Fitting a nanobody to a plant helical protein

How does a binder cover exposed hydrophobic side chains while also satisfying the charges and open backbone beside them? This site poses that problem, with a largely nonpolar helical surface next to a loop bearing arginine and lysine. The target is a bifunctional inhibitor/plant lipid transfer protein/seed storage helical domain-containing protein from Paniceae. All structures and binding outcomes here come from computation rather than experiment.

Target sequence: MPPKVVAVFVLLLSATISPHHATGECTDTQKEAILENCKGYIRKDAPPRKVPAHKSYCCIKVRDVPQRDMECIYGRLTDPEKAQNIEQRILNLKVICKPIPVMM

Starting nanobody: EVQLLESGGGLVQPGGSLRLSCAASGFTFSYNAMSWVRQAPGKGPEWVSGIYGDPPITYYARSVEGRFTISRDNSKNTLYLQMNSLRAEDTAVYYCAKENPTYDLLTLDSIDHRGQGTLVTVSS

Numbering runs sequentially along each chain, not by an antibody scheme. Each round compares a variant with the working design, the best so far.

Round 1 makes Y59L in the binder's CDR2, where the tyrosine rests against target R49 and V51. For binding, the variant is predicted to be inferior to the working design. It has no reliable pose, but leucine may be too short to span both residues. Y59 stays.

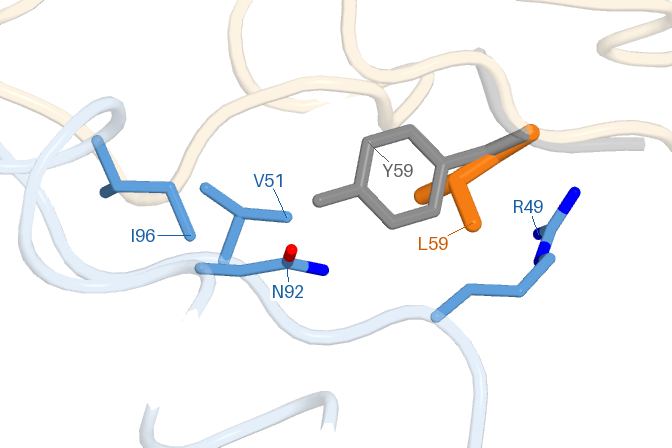
Y59L, with the old side chain in gray, the new one in orange, and target R49, V51, N92 and I96 in blue. These views use one predicted model apiece and draw its polar contacts as dashes; a bond that most other predictions lack is treated as absent in the text.

Round 2 tries Y31L in CDR1, replacing a ring that lies against target I100 and P101. Should it be adopted, the target is expected to be held far more weakly. No dependable pose emerges, and leucine may be a poor substitute for a flat, polar-tipped side chain. Y31 stays.

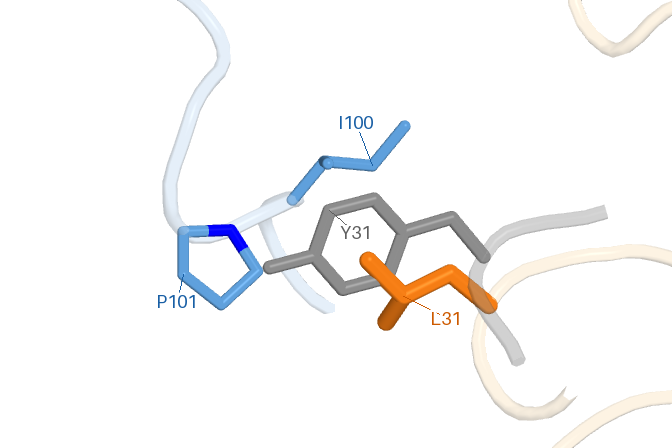
Y31L beside target I100 and P101.

Round 3 introduces L105P in CDR3, where the leucine touches target V51 and their backbones share a hydrogen bond. The modelled grip loosens sharply, so L105 remains. The pose is uncertain, but proline lacks an amide hydrogen and restricts the backbone, either of which could spoil that pairing.

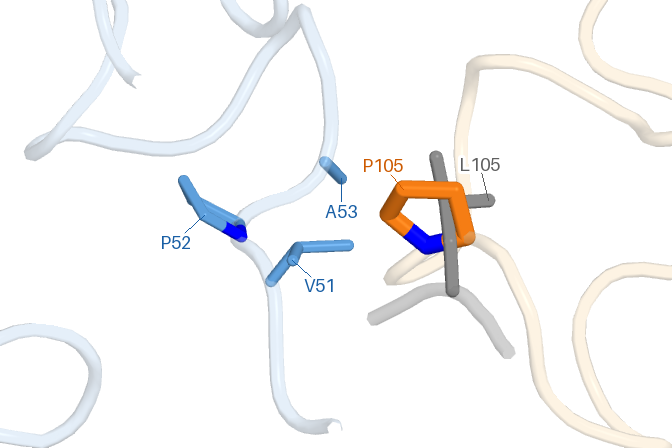
L105P beside target V51, P52 and A53.

Round 4 tests P55L in CDR2, at a contact with target V95. With it applied, predicted binding is reduced, and P55 is kept. The variant cannot be placed reliably; proline's rigidity may help shape this loop.

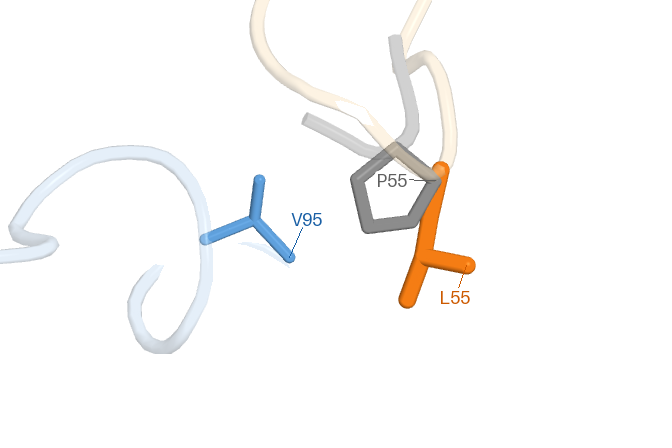
P55L beside target V95.

Round 5 makes L106K in CDR3, where the leucine meets target V51 and its backbone hydrogen-bonds to target R49. The computed verdict is strongly destabilizing for binding, so L106 stays. No trustworthy pose results, though a positive charge probably suits neither the valine nor the arginine.

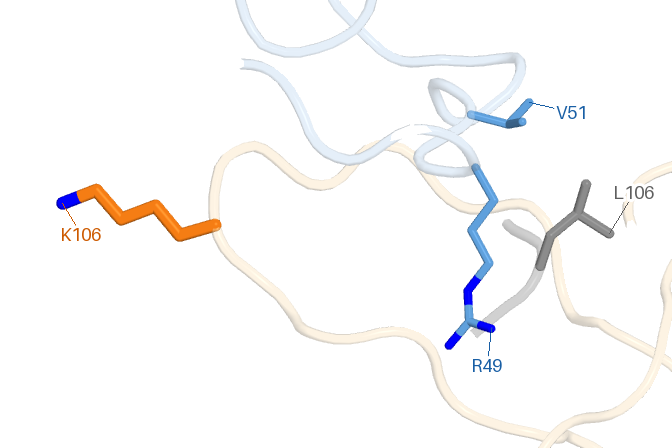
L106K laid onto the earlier design's pose, with target R49 and V51.

Round 6 puts Y31E at the CDR1 contact with target I100 and P101. The change is predicted to undermine the interaction and is dropped. Glutamate keeps only the target P101 contact, suggesting that it covers less of the patch. Elsewhere, the binder's own P101 meets target I100, and binder L106 loses its hydrogen bond to target R49.

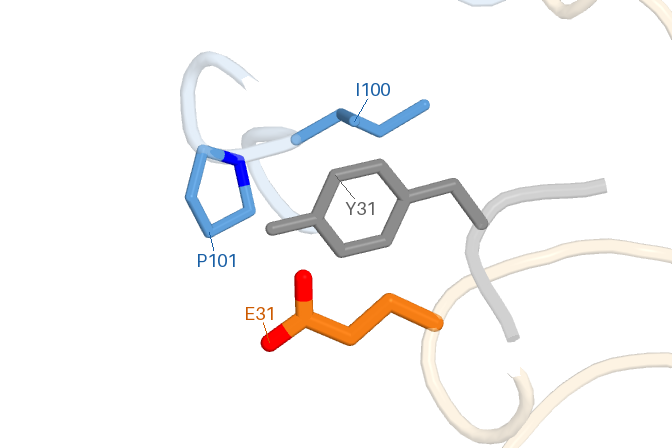
Y31E beside target I100 and P101.

Round 7 tries Y31F, removing only the hydroxyl from the ring against target I100 and P101. The variant is predicted to bind far less well than the working design and is set aside. The hydroxyl appears to matter, but with no convincing pose and no hydrogen bond seen for Y31, the contacts do not explain why.

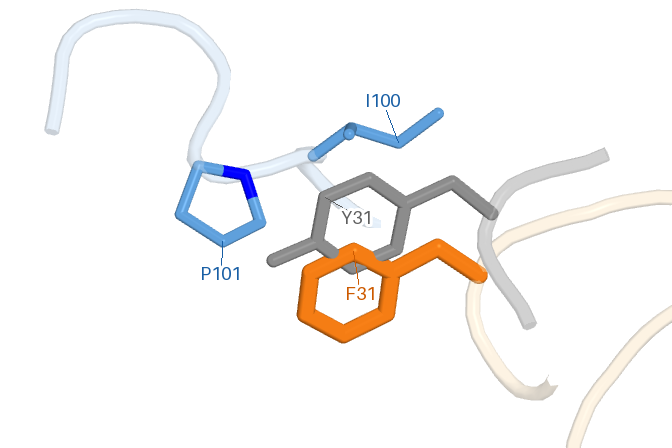
Y31F beside target I100 and P101.

Round 8 makes D104E in CDR3. The aspartate touches and hydrogen-bonds to target Y41, bonds to the backbone of target A53, and forms a salt bridge with target K50. With glutamate, the target is expected to be held more weakly, so D104 stays. The Y41 and K50 interactions survive, with added packing against K50, but the A53 bond disappears, as does that from binder L106 to target R49. The extra methylene probably pushes the carboxylate out of position.

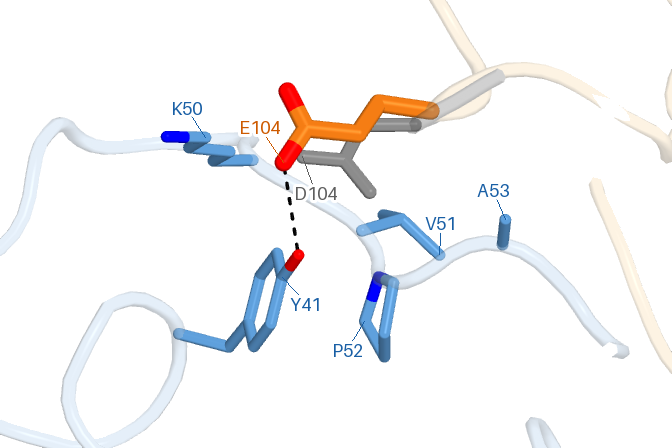
D104E among target Y41, K50, V51, P52 and A53.

Round 9 tests L106I, reshaping the residue that contacts target V51 and R49. The predicted grip loosens greatly, and leucine is retained. The pose is unresolved; branching closer to the backbone may crowd the loop.

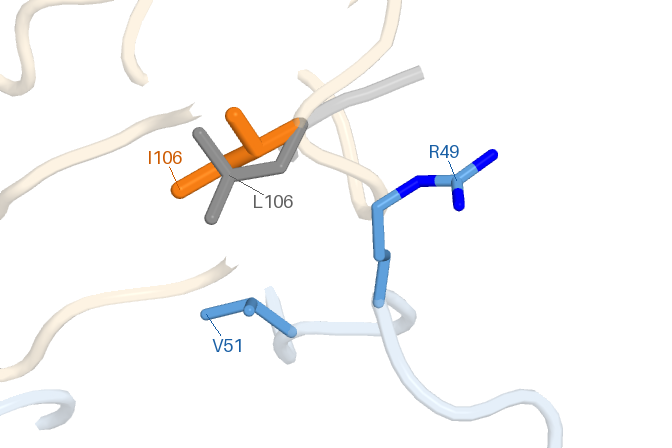
L106I beside target R49 and V51.

Round 10 applies Y31V where the tyrosine covers target I100 and P101. Modelled binding is greatly reduced, so Y31 stays. There is no reliable pose to inspect, but valine offers neither tyrosine's reach nor its polar tip.

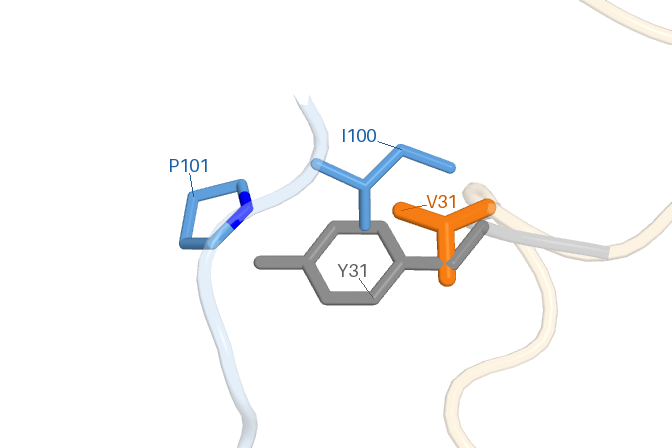
Y31V laid onto the earlier design's pose, with target I100 and P101.

Round 11 makes Y52I in CDR2, where the tyrosine leans on target I96. The computed verdict is stabilizing for binding, and Y52I enters the working design. Isoleucine contacts target V51 instead, while binder L106 loses its hydrogen bond to target R49. A compact hydrophobic side chain may fit more easily between the target's loop and helix.

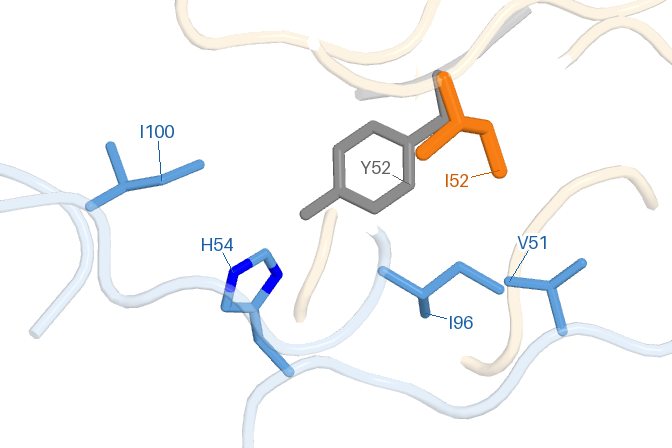
Y52I among target V51, H54, I96 and I100.

Round 12 tries Y103F in CDR3, at a residue that only grazes target A53. The predicted interaction is essentially undisturbed, and Y103 stays. Phenylalanine makes the same glancing contact, so this hydroxyl seems to contribute little.

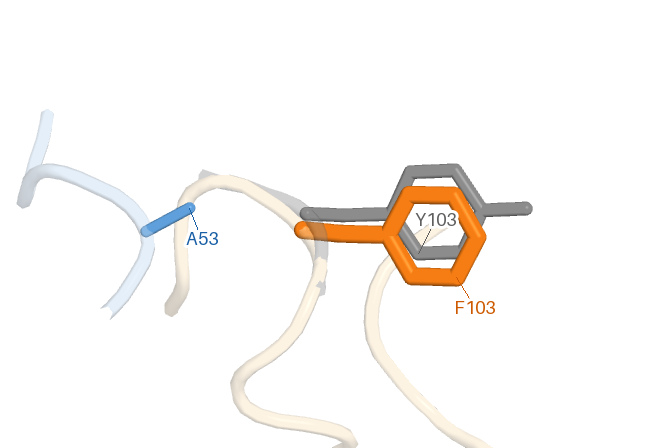
Y103F beside target A53.

Round 13 tests D104S, replacing the carboxylate that hydrogen-bonds to target Y41 and the backbone of target A53. Predicted binding is far inferior to that of the working design, which keeps D104. No firm pose emerges; serine is probably too short to bridge those partners, and it lacks the charge.

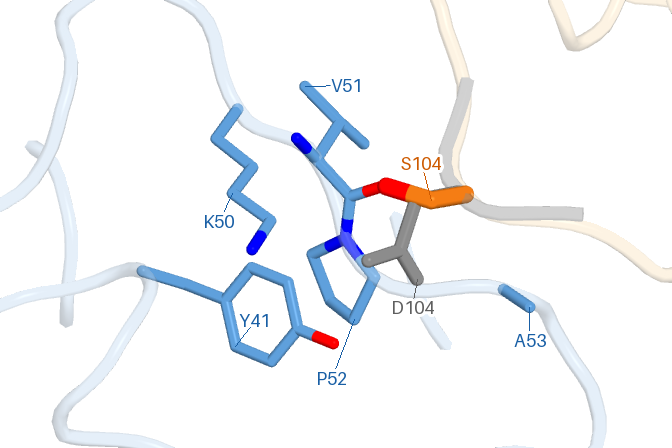
D104S laid onto the earlier design's pose, with target Y41, K50, V51, P52 and A53.

Round 14 makes L106F, at a leucine that now contacts only target V51. The target is expected to be held more tightly, and the change is carried forward. Phenylalanine keeps that contact, while binder I52 shifts from target V51 to I96. The flat, uncharged ring may fill this space better than the other side chains tried.

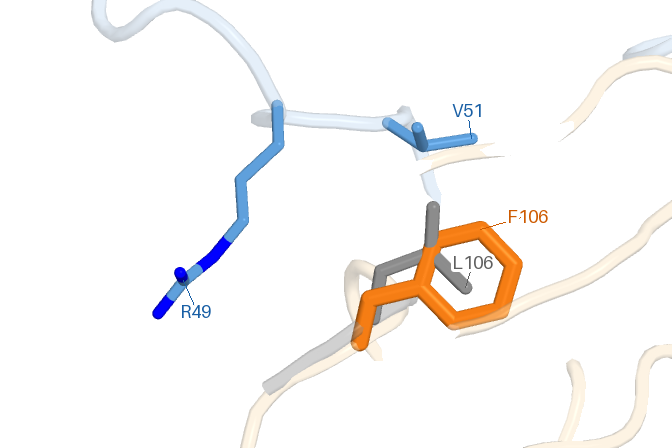
L106F beside target R49 and V51.

Round 15 introduces N32Y in CDR1, where the asparagine has no lasting contact with the target. The modelled grip tightens greatly, and N32Y joins the working design. The tyrosine only brushes target I100 and V102, but binder P101 in CDR3 now presses against target I100 and M103. The benefit may therefore be indirect, with the ring helping to position CDR3.

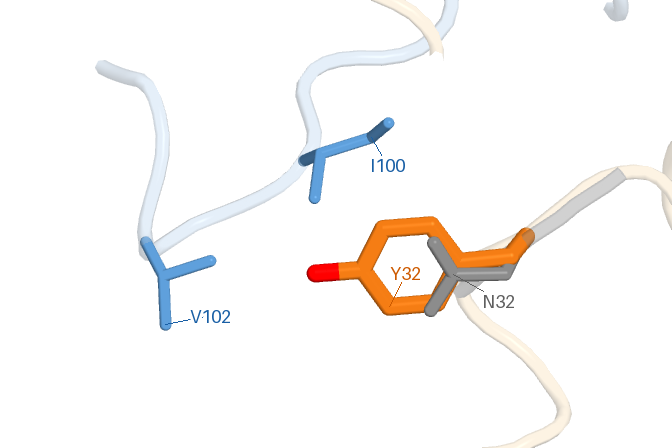
N32Y beside target I100 and V102.

Round 16 revisits Y31L, now next to Y32, with the old ring still against target I100 and P101. Predicted binding is reduced, and Y31 stays. Leucine merely skims both residues, suggesting lost packing. The penalty is milder than in round 2, perhaps because the surrounding interface offers more support.

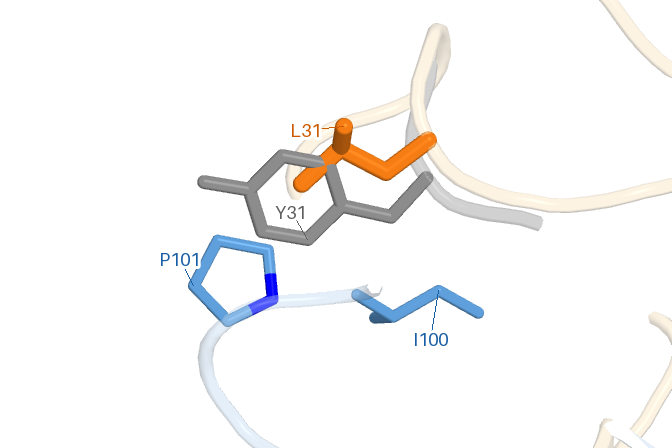
Y31L near target I100 and P101.

Round 17 repeats Y103F, where the tyrosine still lightly touches target A53. The computed verdict is roughly neutral for binding, so the working design is unchanged. Phenylalanine's contact is just as faint, as would suit a position at the rim of the interface.

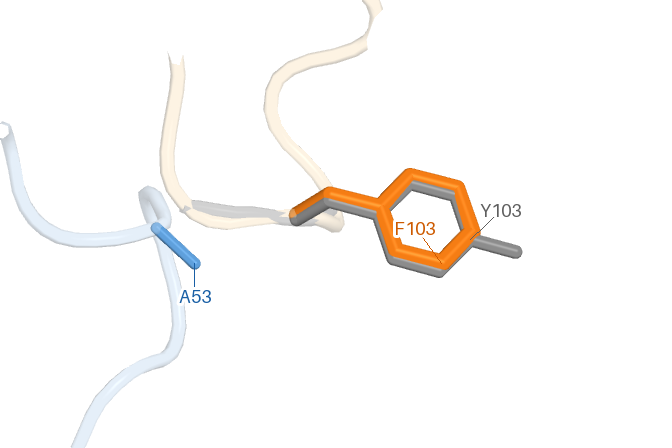
Y103F near target A53.

The best design in this ranked series is Y52I/L106F/N32Y. It is predicted to bind far better than the start, and its interface is modelled with confidence.

Final sequence: EVQLLESGGGLVQPGGSLRLSCAASGFTFSYYAMSWVRQAPGKGPEWVSGIIGDPPITYYARSVEGRFTISRDNSKNTLYLQMNSLRAEDTAVYYCAKENPTYDLFTLDSIDHRGQGTLVTVSS

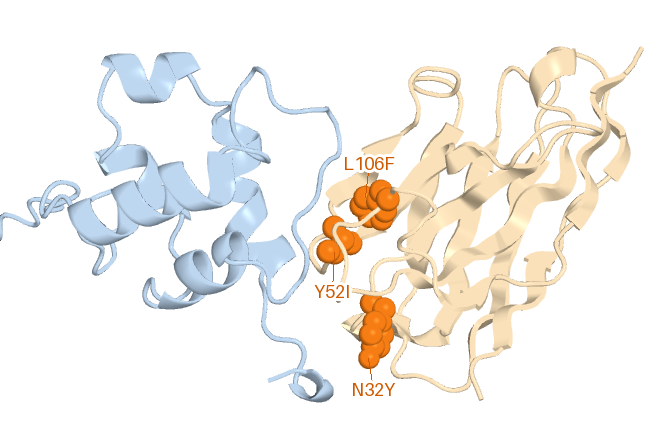
The final complex, with the target in pale blue, the binder in pale orange, and the side chains changed by Y52I/L106F/N32Y as orange spheres.

Along the target's loops, the predictions favor precise hydrogen bonding surrounded by nonpolar packing. Binder D104 has the length to reach target Y41 and A53, and binder L105 pairs its backbone with target V51. Aromatic binder residues complete this region, with Y59 and F106 against target V51, and W47 and Y59 against target R49.

On the helical side, they favor compact hydrophobic residues, binder I52 against target I96 and the unvaried I57 against target N92 and V95, along with tyrosines at binder 31 and 32. Y31 covers target I100 and P101, while Y32 appears to support binder P101, which contacts target I100 and M103 and pairs its backbone with target H54. Binder position 103 accepts tyrosine or phenylalanine. The predictions argue against replacing binder Y31, even with phenylalanine, and against leucine at 55 or 59, glutamate or serine at 104, proline at 105, and lysine or isoleucine at 106.